# Tuning a minibinder against immunity protein Imm1

The target is Imm1 from Amycolatopsis: MLNAELFIDAAHEHRLRLLAERVVEQLRVAGFAVPATATEAGGVEVEVKKMRYAPGVFLHWYVHPSWIRQVVGHTIAGESDHPDTLRFGAVEAAMEEALVKVVQALGFTAHHHEYPDWSGWEVRDPAEEQETP

The starting binder has 87 residues: MDLVEELEIFVNVGDDGAEMRVRLEEDGDDLYLRVVMKAKDGDEEEFRIRLSPDPDRPVDEDRIYQEIIKAWIKFRAAHKARRRRRR

Computed backbone of the complex, before any changes:
């Protein structure tokens, strides 16, 4: 009983899952890697959030974990300006910007959200929002 | 020991004097990492990352590392830009 109160209803969740499937398909057509587990392979994650306070379809970009382990090592060693770390930061920023621009070019809208325990880019389909009878 | 009261996963001090601290935090039945970044001139940012089972996202150590490091890089870049603009 209490768990149902934390989530959006099934029809809303289904609509988000269908949107996420379309976003994944279009990103793959545009040439992005959208693997089953982006944090293991690097690439795009398209997340369906169903919690009532922040529902939606969200985009994330990840580099391969081998790179992150290197950057973590530099950070622990106090080498925060290591060229590898600086390059990682630049690539992350560029890929996030590119991802947002590509979904917009594909006809979706992108909205940045900041929440206490995460932040990210929400994707919506303006055509779908007009289908309500 | 003071370390028992606050679990620090790692502490980083950049060559510009900035510091990042990561600690385990409990909030009811939920478990978080609280990340606090502080510049030498007193600028501070913080956020937390959920560790307890997230109904929307499983816990993923590599994702968590990327989120922390990205925030750290952005914080230091912003701090350096603010210092150049002051005066």
């Amino acid at each position: 009983m209490l768990n149902a109160e934390l989530f959006i209803d099934a029809a809303h969740e289904h609509r988000l899952r269908l949107l996420a499937e379309r976003v994944v398909e279009q990103l793959r057509v545009a040439g992005f890697a959208v693997p089953a587990t982006a944090t293991e392979a690097g690439g795009v994650e398209v997340e369906v959030k169903k919690m009532r306070y922040a529902p939606g379809v969200f985009l994330h970009w990840y580099v391969h974990p081998s790179w992150i382990r290197q950057v973590v090592g530099h950070t622990i060693a106090g080498e925060s300006d290591h060229p590898d770390t600086l390059r990682f930061g630049a690539v992350e920023a560029a890929m996030e910007e590119a991802l947002v621009k590509v979904v917009q070019a594909l006809g979706f809208t992108a909205h940045h959200h900041e929440y206490p325990d995460w932040s990210g880019w929400e994707v919506r389909d303006p055509a779908e929002e007009q289908e309500t009878p | 020991m003071d370390l028992v009261e606050e679990l620090e996963i790692f502490v980083n001090v950049g060559d510009d004097g900035a510091e990042m601290r990561v600690r385990l935090e409990e909030d009811g039945d939920d478990l978080y990492l609280r990340v606090v970044m502080k510049a030498k001139d007193g600028d501070e940012e913080e956020f937390r990352i959920r560790l307890s089972p997230d109904p929307d996202r499983p816990v993923d150590e590599d994702r968590i590392y990327q989120e922390i490091i990205k925030a750290w890089i952005k914080f230091r870049a912003a701090h350096k830009a603010r210092r150049r603009r002051r005066r």

The site centres on a hydrophobic patch formed by target I68, V71, V72, I76 and F88, bordered by charged residues and loops. All structures and binding effects here are computed, not measured, and may be mistaken.

Each variant mutates the running best, initially the starting binder. Residues belong to the binder unless assigned to the target.

## The central helix and its surroundings

Problem: Y32 grazes target D117, and D60 hydrogen-bonds to target T39. What does Y32I+D60S do?

Solution: It ranks worse and is set aside. No reliable pose emerges, so contacts cannot show which mutation is responsible.

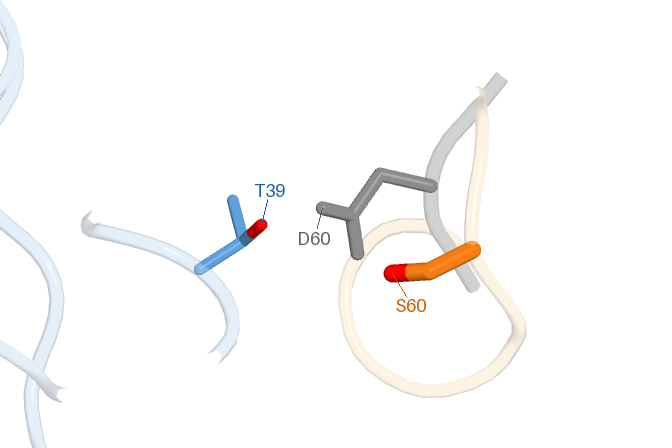
D60S beside target T39, with the old side chain gray, the new one orange and target residues blue. In every panel, a dashed line is a polar contact in that particular model; a bond that most other predictions lack is treated as absent in the text.

Problem: Loop residue D56 hydrogen-bonds to the backbone of target K50, while I69 in helix 2 rests against target V72, T75 and F88. How does D56R+I69E fare?

Solution: It is predicted to be severely damaging and is dropped. The pose is uncertain, but burying a carboxylate in the hydrophobic patch is a likely cause.

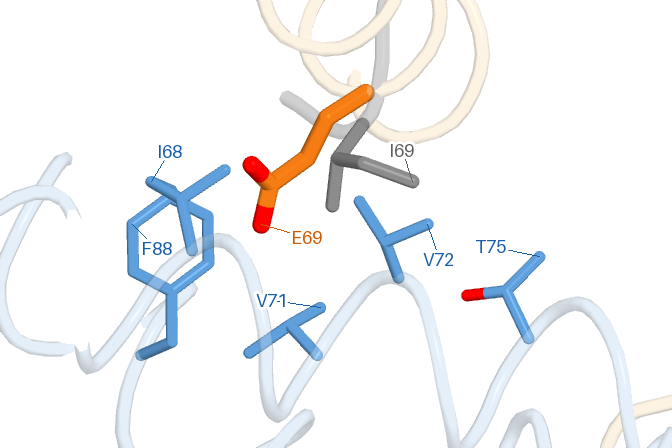
I69E, overlaid on the earlier pose, with target I68, V71, V72, T75 and F88.

Problem: F10 in helix 1 has no stable contact, and D62 in helix 2 touches target P65. Does F10P+D62L matter?

Solution: The pair is predicted to be tolerated, without gain, and is not kept. L62 meets target T39 and P65, while P10 skims target T75, I76 and G78.

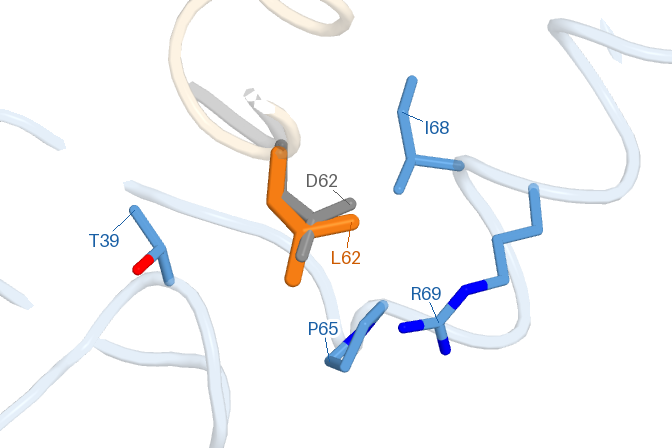
D62L with target T39, P65, I68 and R69.

Problem: I9 and K40 lack steady contacts, Y65 touches target V72, and Q66 lies against target Y62 and I68 while bonding to the target V63 backbone. What follows from I9L+K40D+Y65F+Q66H?

Solution: This variant is expected to enhance affinity and becomes the running best. L9 reaches target I76, F65 keeps target V72, and H66 adds packing against target F88 and a hydrogen bond to target E92. D40 makes no steady contact. Fuller coverage of the patch may outweigh polar contacts lost elsewhere, though no mutation is isolated.

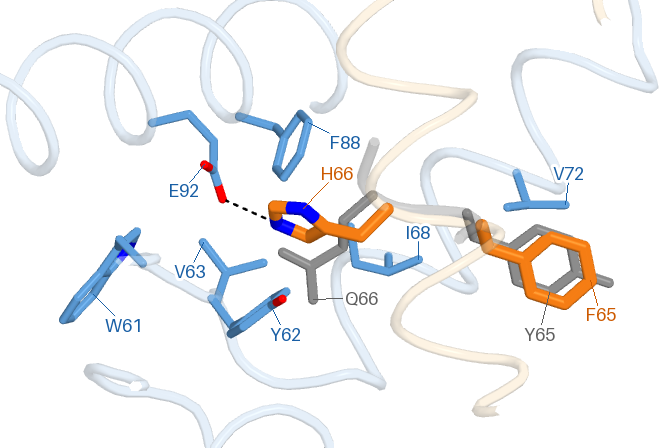
Q66H+Y65F with target W61, Y62, V63, I68, V72, F88 and E92.

Problem: E6 in helix 1 forms a salt bridge with target R69, whereas E67 in helix 2 has no regular partner. Where does E6I+E67K rank?

Solution: It ranks better and is carried forward. I6 gives up the bridge, K67 brushes target W118 and S119, and F65 and H66 gain contacts with target R69 and V63, respectively. The benefit may come indirectly from how helix 2 settles.

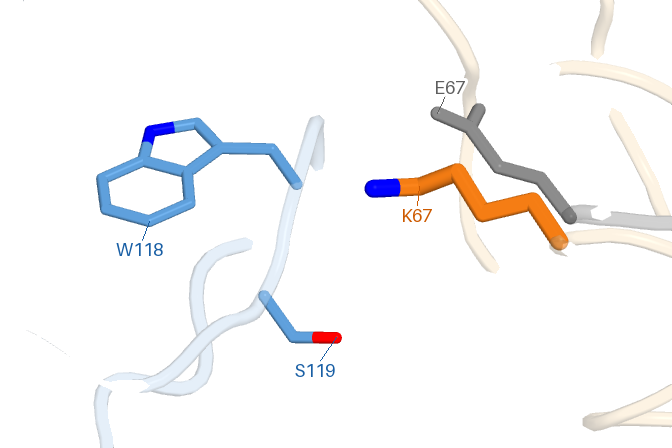
E67K with target W118 and S119.

Problem: Loop residue R57 forms salt bridges with target E45 and E47, and F65 leans on target R69 and V72. What is the effect of R57A+F65H?

Solution: It is predicted to destabilize the complex and is discarded. A57 loses the bridges, and H65 retains only target V72. A more polar ring may suit the patch poorly, but this pair alone cannot assign the loss.

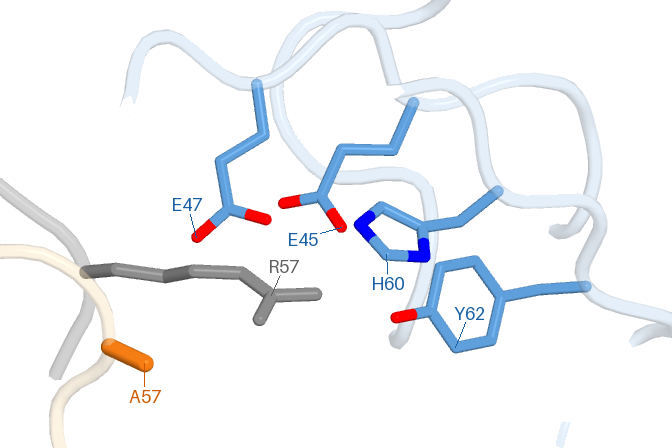
R57A with target E45, E47, H60 and Y62.

Problem: D62 now pairs with target R69, and terminal R87 has no lasting contact. How does D62N+R87Q compare?

Solution: Predicted to be advantageous, it becomes the running best. N62 hydrogen-bonds to target R69 and the target T39 backbone, while Q87 stays uninvolved. An amide can both donate and accept hydrogen bonds, which may help here, although the mutations are not tested separately.

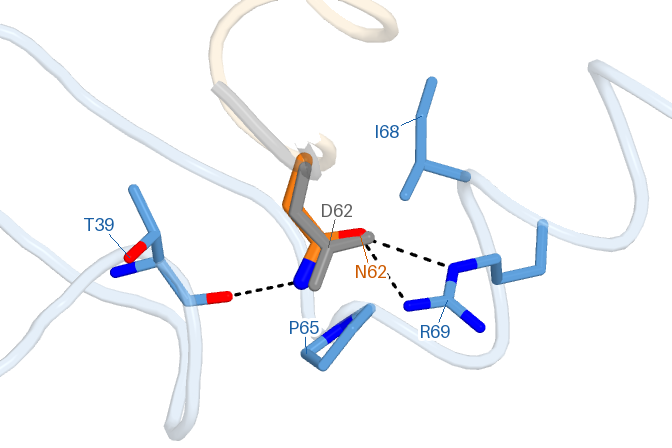
D62N with target T39, P65, I68 and R69.

Problem: Along helix 2, F65 touches target R69 and V72, H66 contacts target W61, Y62, F88 and E92, W72 hydrogen-bonds to target S80, and R76 pairs with target D81. What about F65V+H66M+W72T+R76N?

Solution: A large reduction in affinity is expected, so it is dropped. V65 shifts to target I68 and M66 still packs, but T72 and N76 lose the hydrogen bond and salt bridge. Shrinking several interface side chains together probably loosens the helix's hold.

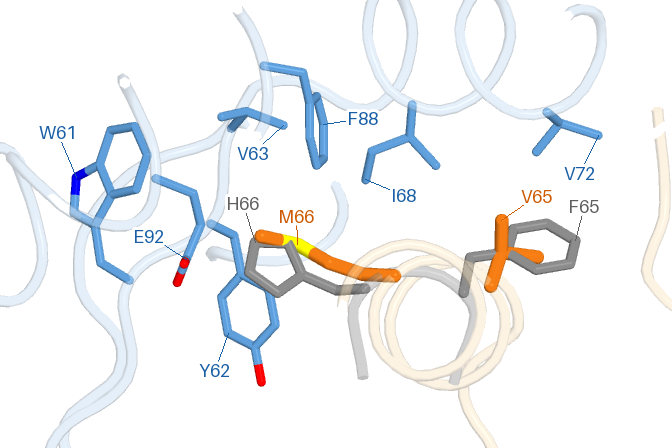
H66M+F65V with target W61, Y62, V63, I68, V72, F88 and E92.

## The polar rim and neighbouring helix positions

Problem: R63 bridges to target E45 and contacts target T39 and Y62, while K80 bridges to target D81. What does R63K+K80F change?

Solution: The variant ranks worse and is not kept. K63 holds target T39 and E45 but loses target Y62, and F80 finds no partner. Removing the positive charge near target D81 plausibly contributes.

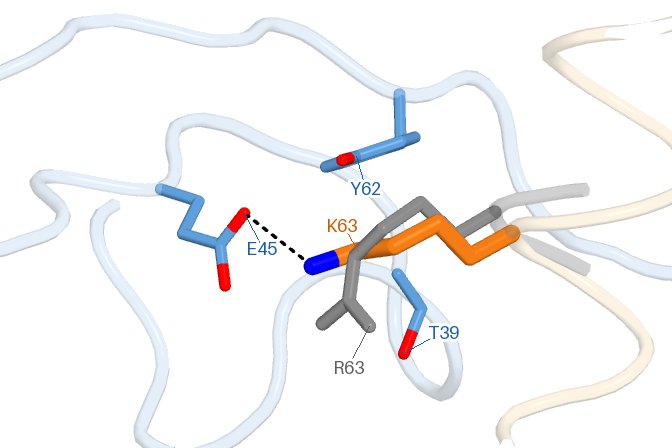
R63K with target T39, E45 and Y62.

Problem: R48 in strand 4 shares a backbone hydrogen bond with target P116, and D60 bonds to target T39. Does R48L+D60E shift the ranking?

Solution: It ranks about the same, leaving the running best in place. E60 only grazes target T39, while L48 keeps the backbone bond, which needs no particular side chain.

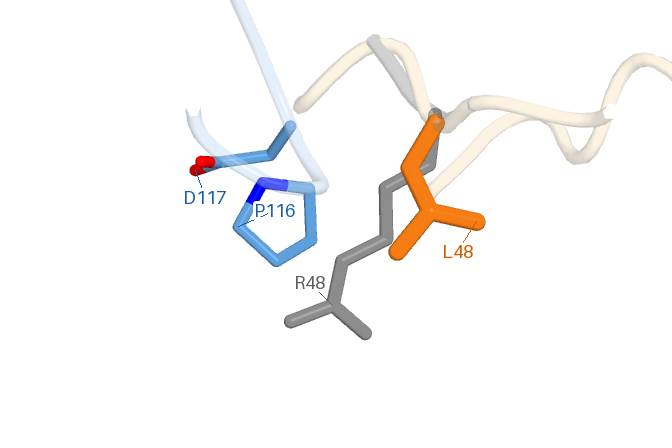
R48L with target P116 and D117.

Problem: Strand residues V22 and M37 lack steady target contacts, R57 bridges to target E45 and E47, and I73 covers target T85, F88 and G89. How does V22A+M37L+R57A+I73V fare?

Solution: It is predicted to be tolerated but is not adopted. A57 loses its bridges, V73 still meets target F88, and A22 and L37 remain uninvolved. The R57 salt bridges thus appear dispensable, pointing to F65H as the earlier liability.

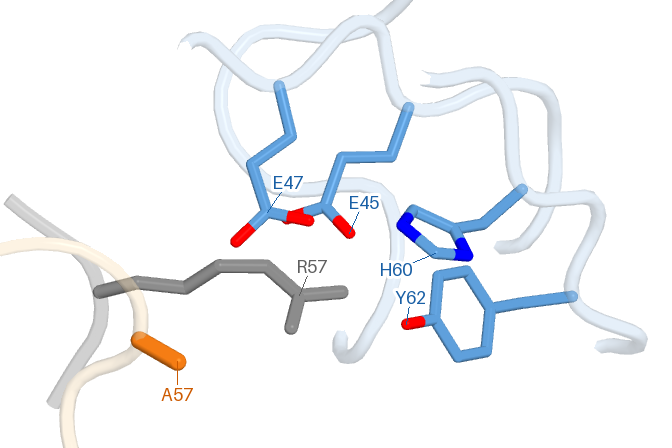
R57A with target E45, E47, H60 and Y62.

Problem: V22 lies off the interface, R50 brushes target D117, R57 pairs with target E45 and E47, and F65 touches target R69 and V72. What comes of V22A+R50F+R57A+F65N?

Solution: It is expected to reduce affinity and is set aside. F50 still brushes target D117, A57 loses contact, and N65 keeps only target V72. Since V22A and R57A appear in a tolerated variant, losing the phenyl ring at 65 is the likelier cause.

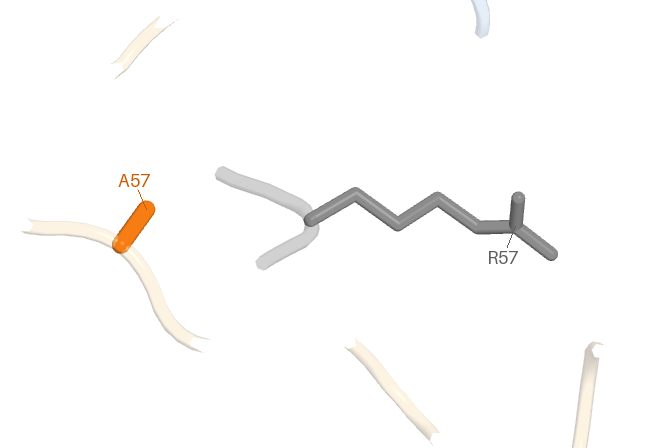
R57A, with the old binder overlaid on the new pose and no target residue near enough to draw.

Problem: R50 skims target D117, and D56 bridges to target R17 and K50 while lying near the like-charged target E13. Does R50M+D56W make a difference?

Solution: The prediction is neutral, and the running best stands. Neither new residue holds a contact, and R57 loses its bridges too, again suggesting that this loop's charge pairs add little.

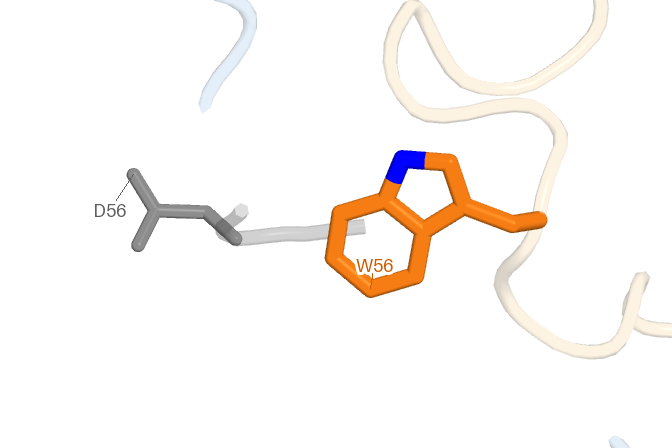
D56W, with the old binder overlaid on the new pose and no target residue within drawing range.

## The hydrophobic patch and flanking strands

Problem: N62 bonds to target T39 and R69, and I69 nestles among target I68, V71, V72, T75 and F88. What happens with N62F+I69Y?

Solution: It ranks far worse and is discarded. No dependable pose is found. Tyrosine may be too bulky for the space around 69, and phenylalanine cannot make the side-chain hydrogen bonds of N62.

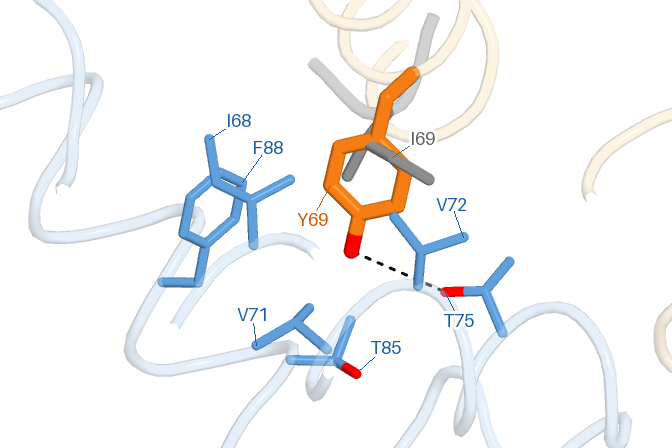
I69Y with target I68, V71, V72, T75, T85 and F88.

Problem: L9 touches target I76, D15 bonds to target S80, E61 bridges to target R69, and F65 rests on target R69 and V72. Where does L9F+D15E+E61S+F65M land?

Solution: The set is predicted to be damaging and is dropped. F9 and E15 keep those partners, S61 loses its bridge, and M65 lies against target I68 and V72. Weaker engagement of target R69 may explain the result.

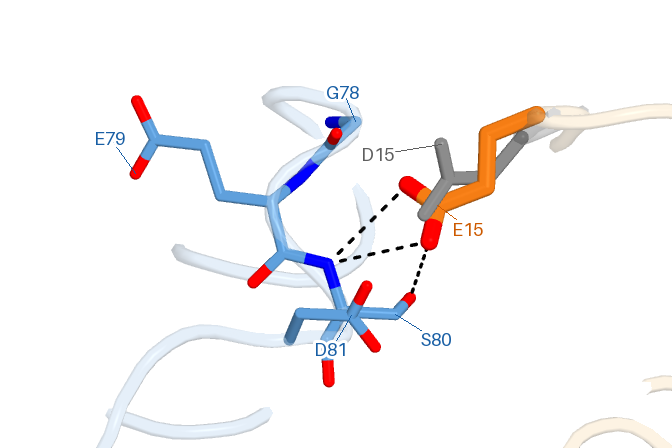
D15E with target G78, E79, S80 and D81.

Problem: R48 contacts target P116 and D117, and R63 engages target T39, E45 and Y62. How does R48Y+R63F compare?

Solution: Little change in affinity is expected, and it is not kept. Y48 preserves the backbone bond, and F63 packs against target Y62 without a salt bridge. Charge at 63 seems optional, so the cost of R63K+K80F may lie in losing K80 or the packing against target Y62.

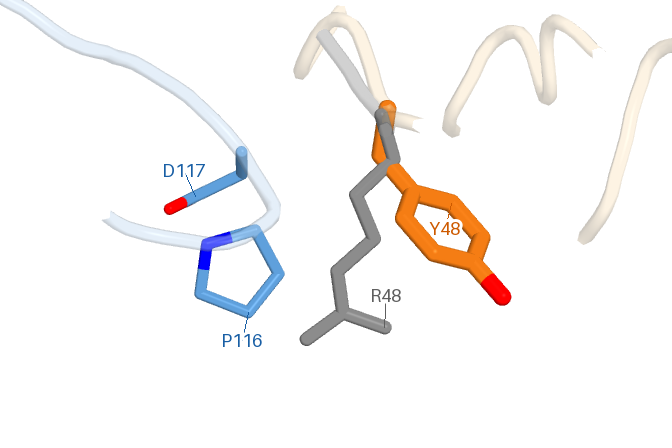
R48Y with target P116 and D117.

Problem: R57 contacts target E45, E47, H60 and Y62, while I73 sits on target T85, F88 and G89. What does R57H+I73N do?

Solution: It is predicted to destabilize the complex and is left behind. H57 merely grazes target K49, as N73 does target V71, T85 and F88. Because a variant with A57 and V73 is tolerated, polarity at 73 is the probable cause.

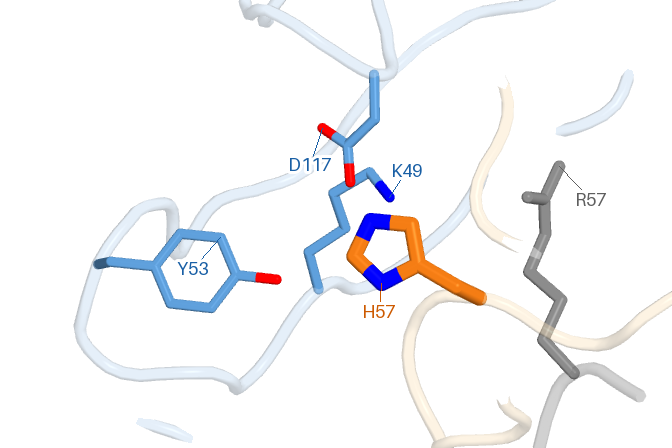
R57H, with the old binder overlaid on the new pose, beside target K49, Y53 and D117.

Problem: L24 in strand 2 has no steady contact, and R50 in strand 4 lightly touches target D117. What is the effect of L24I+R50F?

Solution: It ranks better and becomes the running best. I24 remains off the interface and F50 only skims target D117. N62 gains packing against target P65, but the contacts do not clearly explain the improvement.

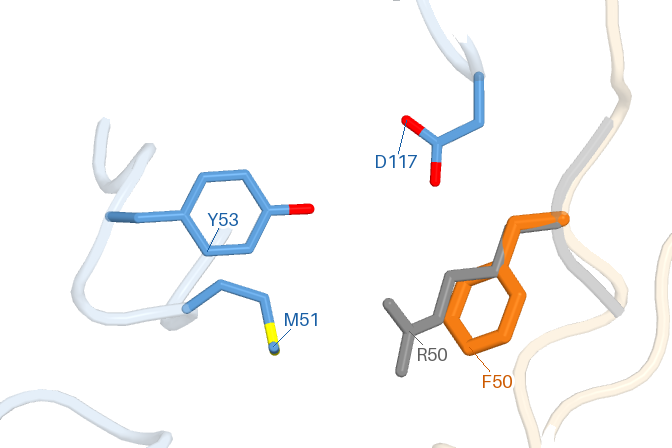
R50F with target M51, Y53 and D117.

## The interface as a whole

The overall best carries E6I+I9L+L24I+K40D+R50F+D62N+Y65F+Q66H+E67K+R87Q. It ranks far better than the start, and its interface is predicted with confidence.

Its sequence is: MDLVEILELFVNVGDDGAEMRVRIEEDGDDLYLRVVMKADDGDEEEFRIFLSPDPDRPVDENRIFHKIIKAWIKFRAAHKARRRRRQ

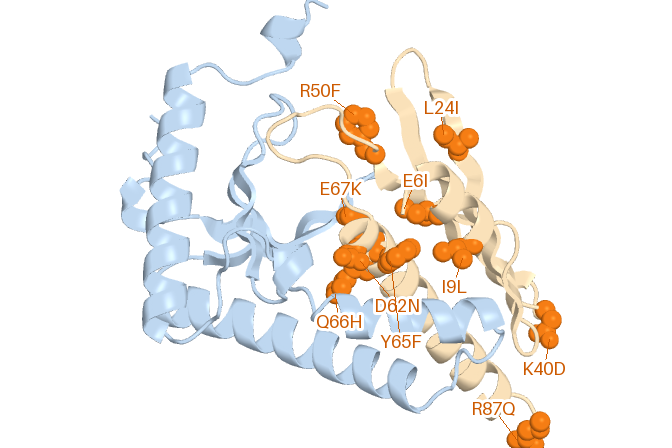
The final complex, with the target pale blue, the binder pale orange and mutated side chains as orange spheres.

The predictions favor a hydrophobic face on helix 2: isoleucine at 69, isoleucine or valine at 73 beside target F88, and phenylalanine at 65 over target V72. H66 packs against target Y62 and F88, while L9, F10 and V13 extend coverage to target I76.

Around this core, they favor polar partners: N62 at the target T39 backbone, E61 opposite target R69, W72 bonding to target S80, and R76 and K80 near target D81. These preferences are inferred from combined mutations. Positions 48, 56, 57 and 63 appear more permissive.

The predictions argue against charge or extra bulk at 69, a polar residue at 73, smaller or more polar residues at 65, and stripping the contacts with target S80 and D81.